The binder covered a patch of β-strands on bacterial single-stranded DNA-binding protein, together with a neighbouring helix and the loops at its edges. Nonpolar side chains lined much of this surface, with charged and amide groups around them.

Target sequence: MMSGVNKVILVGNLGADPSMRYTPNGTAVANFNIATTERFTNKNGERESRTEWHRIVAWARLAEICNQYLKKGKQVYIEGRLQTRTWEDQSGNKRSTTEVIANNMVMLGRAGEVEEFPAQEFPPDDVAQAPPEEDASQTPAGDEDDLPF

Starting binder: DVDWDEMRDYAEAQLESNPDLSESQRKEIREAFERMRGYSKKQLIEFISEVGKKLSESIGRTLYRYFEENKDDYGKDQLMQIGILLRIRLLKEQ

Structure prediction before any mutation:
């Protein structure tokens, strides 16, 4: 029995084409952002919408599949888990970034249809920040303090 | 039109992303994929509907709802993707 549940389900549209790179170990990683829009009636009775942007990271074969099939504006179904990483900026300030690590992807939307969204609402410098992550513990070649989790 | 090598790569990626599946369950998914290669769009829709009716109240039902609302607008490659993932979710419920 699992001690907790970390599961995310998202349906949204890509804000830009995925960016993909390979780690030094040769593992593919793809990054893309998707927008989800919720419509609601506010306390004044007015119809409003709220758009949330989600940072998606895919690894290995799934990264390659995402990079091959997904394009700006495409609607996508994503299952995954949340992962928050910390890092230091050039000024030494600690920063944290929350990403969705994708486990599954399904293309949605009609063939040939894409939906455009305005420019992203969060900083663009958080592309491809996650290191390669294998669930198995990595035998350290050096000091183990180099493996953040 | 479906590029079957690309769709096979997709199916394998889904299996890789679900490491808790047994080898027997992986074999079932691969066999289901091979059968779907021969399906028409109508047969894919029927297959997905049969799988979806067996899902209880789990994570898979969100994807199934999008399928039900939009199935006639999806291409065969999208229907194959939906079918593969929902079949995986059904196996994990059992």
């Amino acid at each position: 029995m699992m001690s907790g549940v970390n599961k995310v389900i998202l349906v949204g549209n890509l804000g830009a084409d995925p960016s993909m790179r390979y780690t030094p170990n040769g593992t593919a990683v793809a990054n893309f952002n998707i927008a989800t829009t919720e419509r609601f009636t506010n306390k004044n009775g007015e119809r409003e919408s709220r758009t949330e942007w989600h940072r998606i990271v895919a690894w290995a074969r799934l990264a390659e599949i995402c990079n091959q099939y997904l394009k700006k504006g495409k609607q996508v179904y994503i299952e995954g888990r949340l992962q928050t990483r910390t890092w230091e900026d050039q000024s030494g300030n600690k920063r944290s970034t929350t990403e969705v690590i994708a486990n599954n992807m399904v293309m949605l939307g009609r063939a040939g249809e894409v939906e455009e969204f305005p420019a992203q609402e969060f900083p663009p410098d958080d592309v491809a920040q996650a290191p390669p992550e294998e669930d198995a513990s990595q035998t350290p070649a050096g000091d183990e303090d180099d493996l953040p989790f | 039109d479906v590029d079957w090598d690309e769709m096979r790569d997709y199916a394998e990626a889904q299996l890789e992303s679900n490491p808790d599946l047994s080898e027997s369950q992986r074999k079932e998914i691969r066999e289901a994929f091979e059968r779907m290669r021969g399906y028409s769009k109508k047969q894919l829709i029927e297959f997905i509907s049969e799988v979806g009716k067996k899902l209880s109240e789990s994570i898979g039902r969100t994807l199934y709802r999008y399928f039900e609302e939009n199935k006639d607008d999806y291409g065969k490659d999208q229907l194959m993707q939906i079918g593969i993932l929902l079949r995986i979710r059904l196996l994990k419920e059992q």

All structures and effects described here were computed, and none was measured. Each mutant was compared with the template, the best design up to that point.

## Mutant 1: E6F and S17H

Together, E6F and S17H were predicted to weaken binding greatly. In the template's first helix, Glu6 hydrogen-bonded to the target's Gln68, and Ser17 to the backbone of its Asn103. The larger rings may have fitted poorly, but the mutant could not be placed reliably on the target.

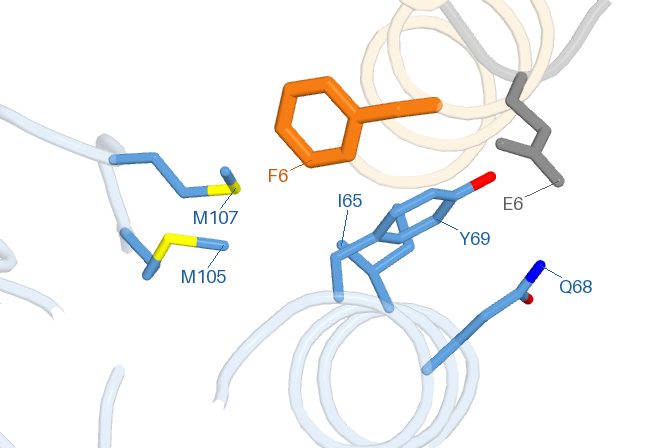
E6F near target Gln68 and Tyr69, with the old side chain gray, the new one orange and target residues blue. Dashes in these pictures mark polar contacts in a single prediction; the text goes by what most predictions agree on, which may be fewer bonds.

## Mutant 2: L63K and Q81Y

The pair L63K and Q81Y was far inferior by the score. Binder Leu63, in helix 4, had rested against target Tyr77 and Val106, while Gln81, in helix 5, bonded to the backbone of target Met107. Burying a lysine charge or displacing that bond could be costly, although no dependable model emerged.

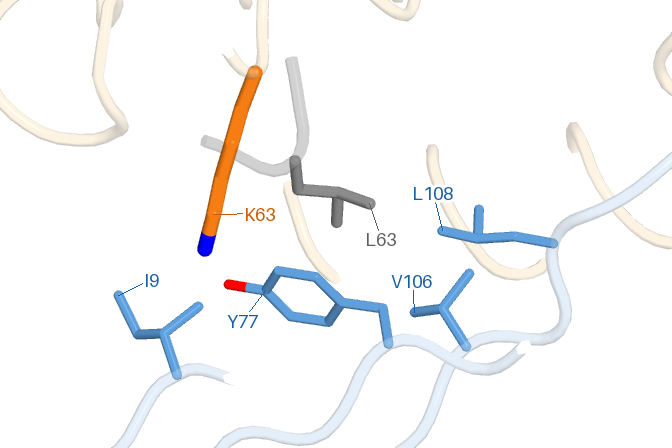
L63K near target Tyr77 and Val106, overlaid on the template's pose.

## Mutant 3: E16K and L63M

Combining E16K with L63M was predicted to destabilize the complex severely. Binder Glu16 had formed a salt bridge with target Arg61, which lysine would be expected to repel. Methionine kept position 63 nonpolar but changed its shape. With the binding mode uncertain, the two effects could not be separated.

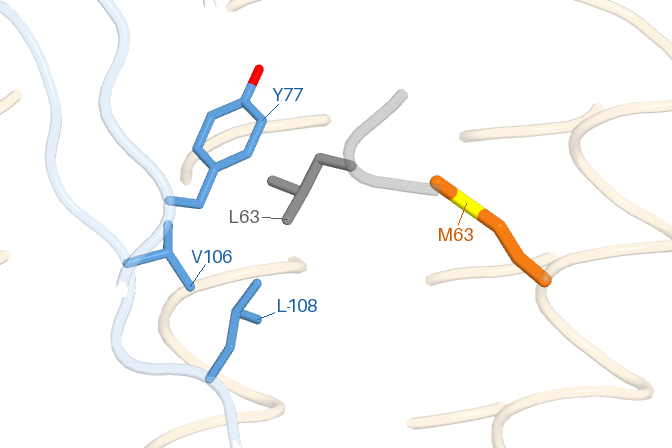
L63M near target Tyr77 and Val106, superimposed on the template's pose.

## Mutant 4: L63A and L85Q

L63A with L85Q was predicted to diminish binding sharply. Both binder leucines had contacted target Tyr77 and Val106. Shortening one and making the other polar probably eroded a shared hydrophobic patch, though the mutant's contacts were unresolved.

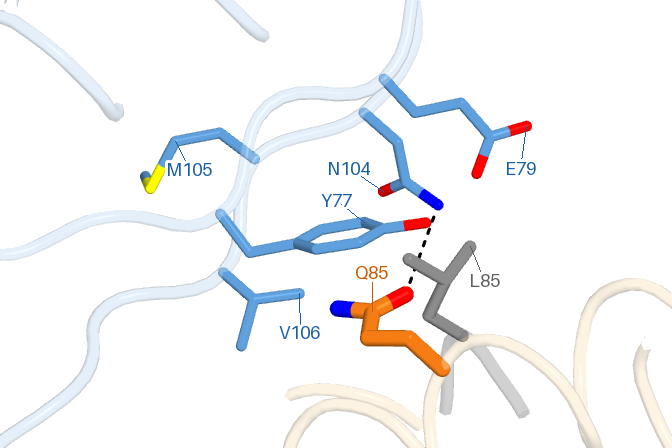
L85Q near target Tyr77, Asn104 and Val106.

## Mutant 5: E6D and R89E

The mutant carrying E6D and R89E was inferior by the score. Asp6 retained the hydrogen bond to target Gln68. In helix 5, Arg89 had paired with target Glu79 and bonded to Asn104; Glu89 lost both interactions and set two negative charges together, a plausible cause. Binder Glu16 also lost contact with target Arg61.

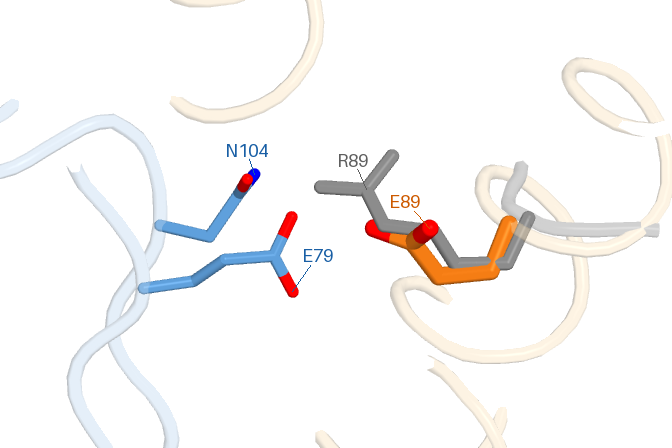
R89E beside target Glu79 and Asn104.

## Mutant 6: I59F and D73M

I59F and D73M brought a large predicted weakening of binding. The binder's loop residue Ile59 had lain against target Lys7, Ile9 and Glu79, and its Asp73 had formed a salt bridge with target Arg110. Added bulk or the missing charge may have mattered, but no trustworthy structure was obtained.

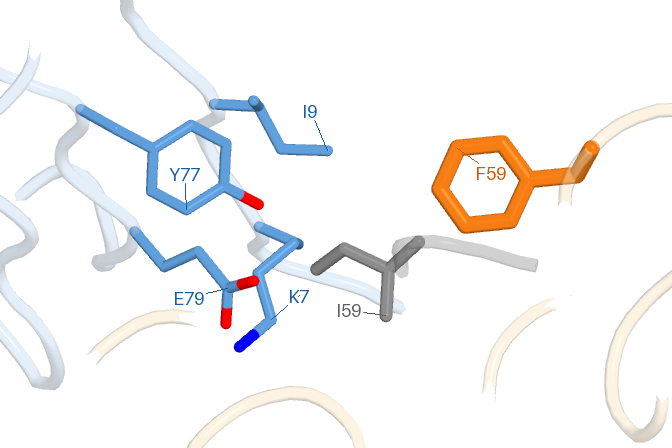
I59F near target Lys7, Ile9 and Glu79, overlaid on the template's pose.

## Mutant 7: E6D and S17L

Pairing E6D with S17L was predicted to destabilize the complex greatly, and left its arrangement uncertain. Asp6 had kept its hydrogen bond in mutant 5, which directed suspicion toward Leu17. Leucine may have been too large for the place serine occupied against target Asn103.

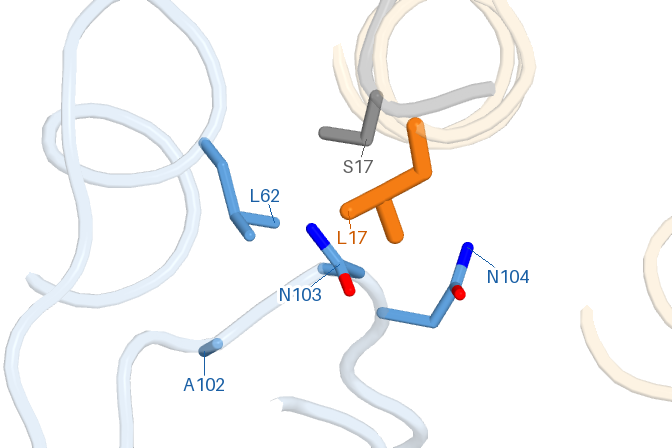
S17L near target Asn103 and Asn104, superimposed on the template's pose.

## Mutant 8: L63I and D73V

With L63I and D73V, the binder was far inferior by the score and found no well-defined position. Valine could not reproduce the salt bridge to target Arg110, and β-branched residues generally suit helices poorly. Even isoleucine may have fitted differently against target Tyr77 and Val106, although position 63 was never changed alone.

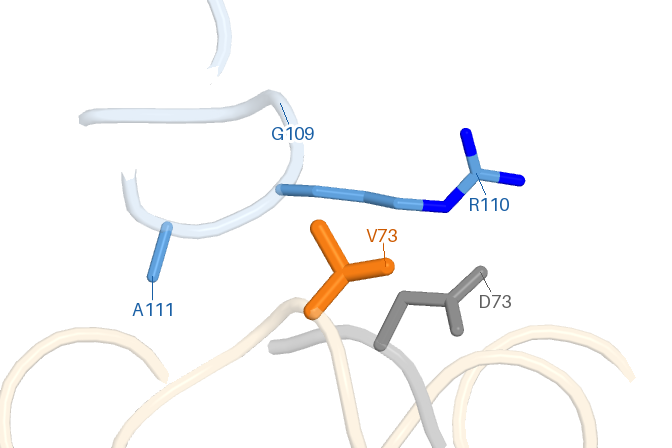
D73V near target Arg110, overlaid on the template's pose.

## Mutant 9: I59E and R89H

I59E and R89H were predicted to strengthen binding, and this mutant became the template. Glu59 gave up isoleucine's contact with target Ile9 but formed a salt bridge with Lys7, despite lying near the like-charged Glu79. His89 lay against target Glu79 and hydrogen-bonded to it, losing arginine's bond to Asn104 but also its unfavourable approach to Lys7.

Better charge matching around target Lys7 was a likely explanation, to which either replacement could have contributed. Elsewhere, binder Gln81 gained contact with target Val106, and Glu16 lost its salt bridge to target Arg61.

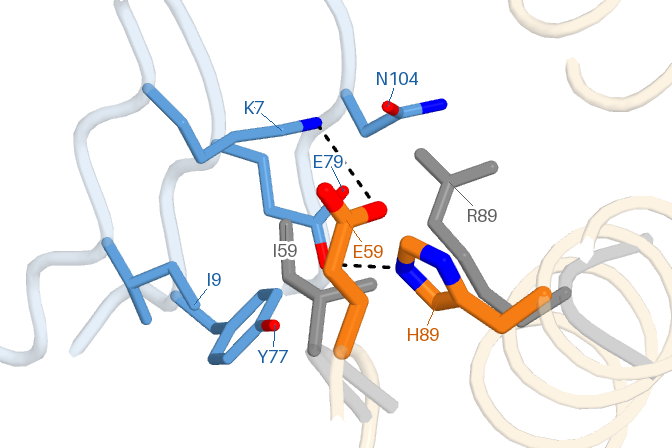
I59E and R89H beside target Lys7, Ile9 and Glu79.

## Mutant 10: S17A and Y66V

On the new template, S17A plus Y66V was predicted to diminish binding greatly. Ala17 still touched target Asn103 but could not bond to its backbone. In helix 4, Tyr66 had spanned target Val11 and Leu108, whereas valine reached only Leu108, presumably leaving nonpolar surface uncovered. Binder Gln81 and His89 also lost packing against the target.

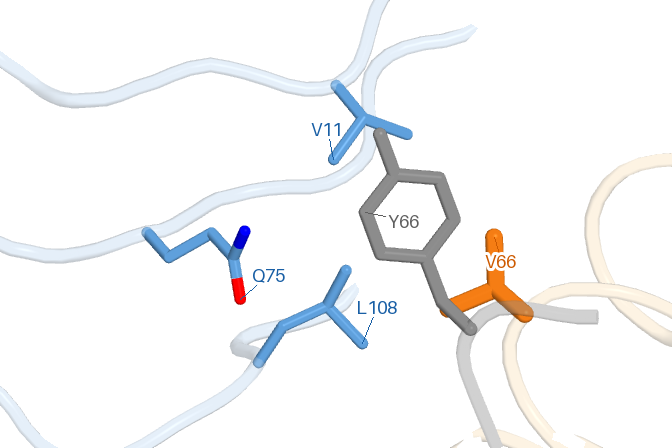
Y66V near target Val11 and Leu108.

## Mutant 11: Q14L and L85V

Q14L together with L85V was predicted to stabilize the complex, and both were carried into the next template. Gln14, in helix 1, had hydrogen-bonded to target Asn104; leucine only grazed that residue and its neighbours. Val85 kept target Asn104 and Val106 but no longer reached Tyr77.

These local losses did not explain the gain. However, binder Asn18 formed new hydrogen bonds to the side chain and backbone of target Asn103, and Glu16 bonded to the backbone of target Arg61. The end of helix 1 may therefore have settled more favourably.

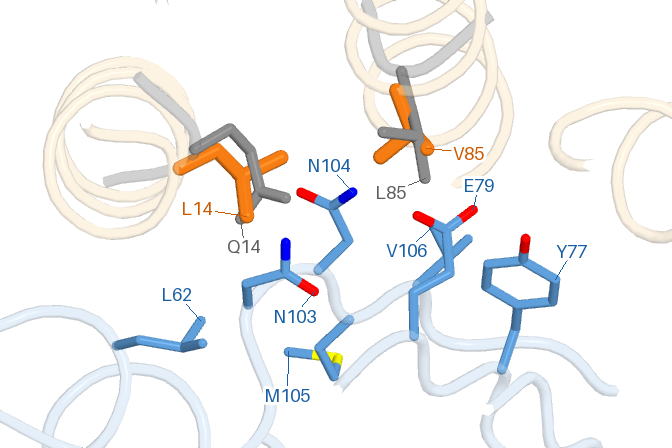
Q14L and L85V near target Tyr77, Asn104 and Val106.

## Mutant 12: S17A and R65Q

S17A and R65Q left predicted binding essentially unchanged, and the template was kept. Ala17 again lost the hydrogen bond to target Asn103, while binder position 65 made no lasting contact with either side chain. This tolerance pointed to Y66V as the main liability in mutant 10, although the newer Asn18 bonds may have compensated here.

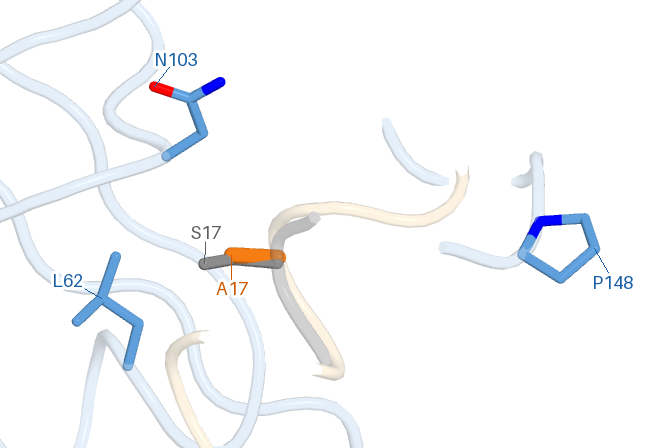
S17A beside target Asn103.

## Mutant 13: I29V and S58E

I29V with S58E was comparable by the score and was not retained. Binder position 29, in helix 2, stayed clear of the target, and Glu58, in a loop, only brushed target Ile9. Binder Glu59 gained contact with target Glu79, while Val85 lost target Asn104.

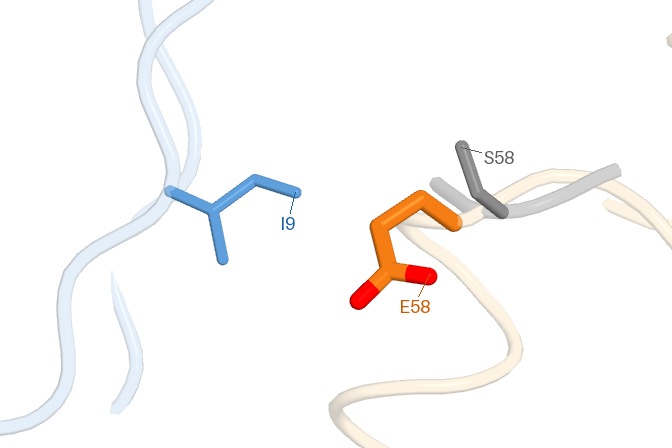
S58E near target Ile9.

## Mutant 14: W4F and E16D

W4F and E16D had little predicted effect on binding, so the template stood. Neither aromatic residue at binder position 4 engaged the target steadily. Asp16 exchanged a backbone hydrogen bond to target Arg61 for a salt bridge, suggesting that either acid suited this site. Binder Glu6 lost its bond to target Gln68.

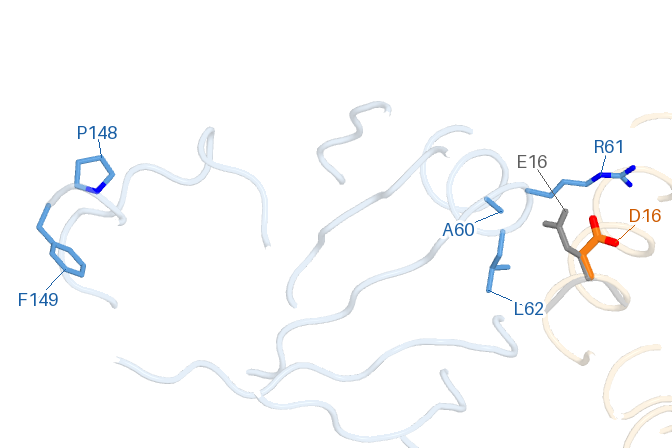
E16D beside target Arg61.

## Mutant 15: S58E and N70R

The combination of S58E and N70R was predicted neither to stabilize nor to destabilize the complex appreciably, and was set aside. Glu58 again skimmed target Ile9. Unlike asparagine, Arg70 reached from helix 4 to target Gly109 and Arg110 and paired with Glu113. Repulsion from Arg110 may have offset that salt bridge.

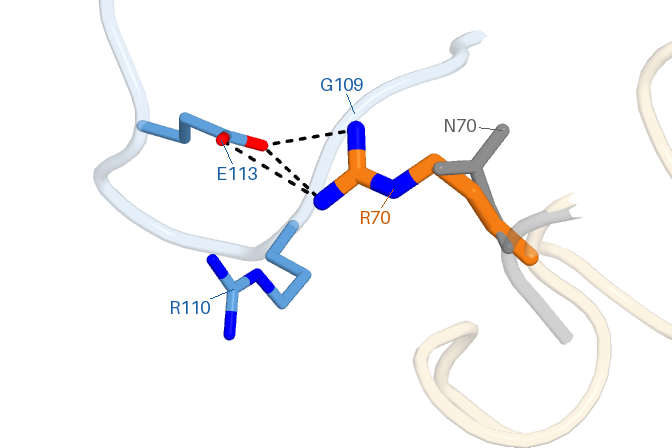
N70R near target Gly109, Arg110 and Glu113.

## Mutant 16: E6L and Q81E

E6L and Q81E were level with the template by the score and were not adopted. Leu6 traded the hydrogen bond to target Gln68 for packing against Gln68 and Tyr69. Glu81 preserved the bond to the backbone of target Met107, consistent with a need for a hydrogen-bond acceptor there.

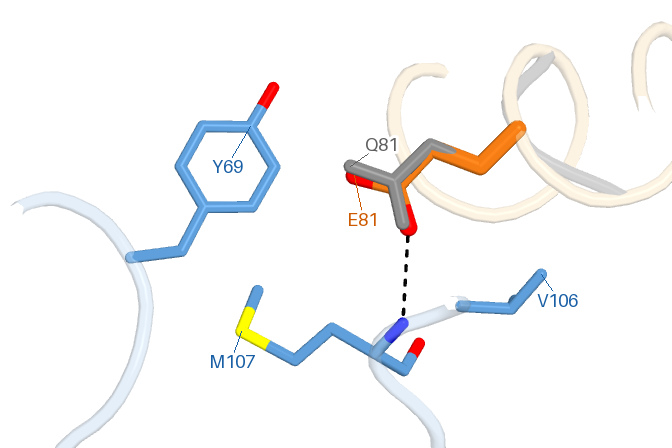
Q81E near target Val106 and Met107.

## The resulting design

Mutant 11 was the best overall, carrying Q14L, I59E, L85V and R89H, and was predicted to bind more strongly than the starting design.

Final binder: DVDWDEMRDYAEALLESNPDLSESQRKEIREAFERMRGYSKKQLIEFISEVGKKLSESEGRTLYRYFEENKDDYGKDQLMQIGIVLRIHLLKEQ

Its interface was modelled with confidence. In this model, binder Asp9 formed a salt bridge with target Arg61. Glu59 lay against target Lys7 and bonded through its backbone to Tyr77, but the Lys7 salt bridge was not evident.

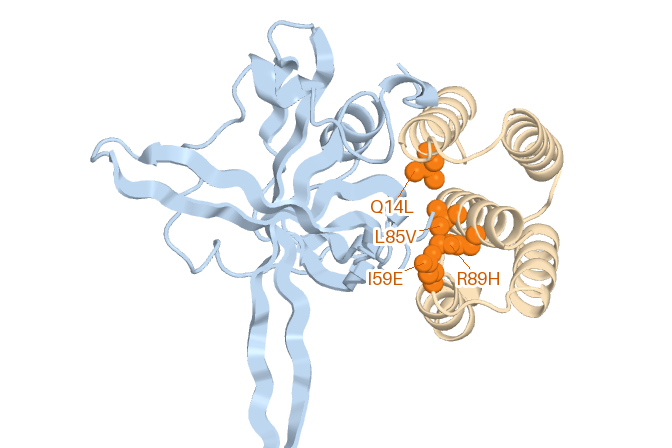
The final complex, with the target pale blue, the binder pale orange and side chains differing from the start as orange spheres.

## What the target asked of a binder

The predictions favored a nonpolar centre: binder Leu63 and Val85 against target Val106, Thr62 against Ile9 and Tyr77, and a large ring at binder position 66 spanning target Val11 and Leu108. Binder Tyr10 covered target Ile65 and Met105, though it was never varied.

Around this centre, they favored hydrogen-bonding groups at binder positions 18, 78 and 81 facing the target's backbone, a small residue at 17, acids at 16 and 73 beside target Arg61 and Arg110, and Glu59 with His89 facing target Lys7 and Glu79.

Changes to avoid included replacing Leu63 or Asp73, shrinking Tyr66, enlarging position 17, and placing lysine at 16 or an acid at 89. Because every replacement was tested in a pair, these individual preferences remained inferences.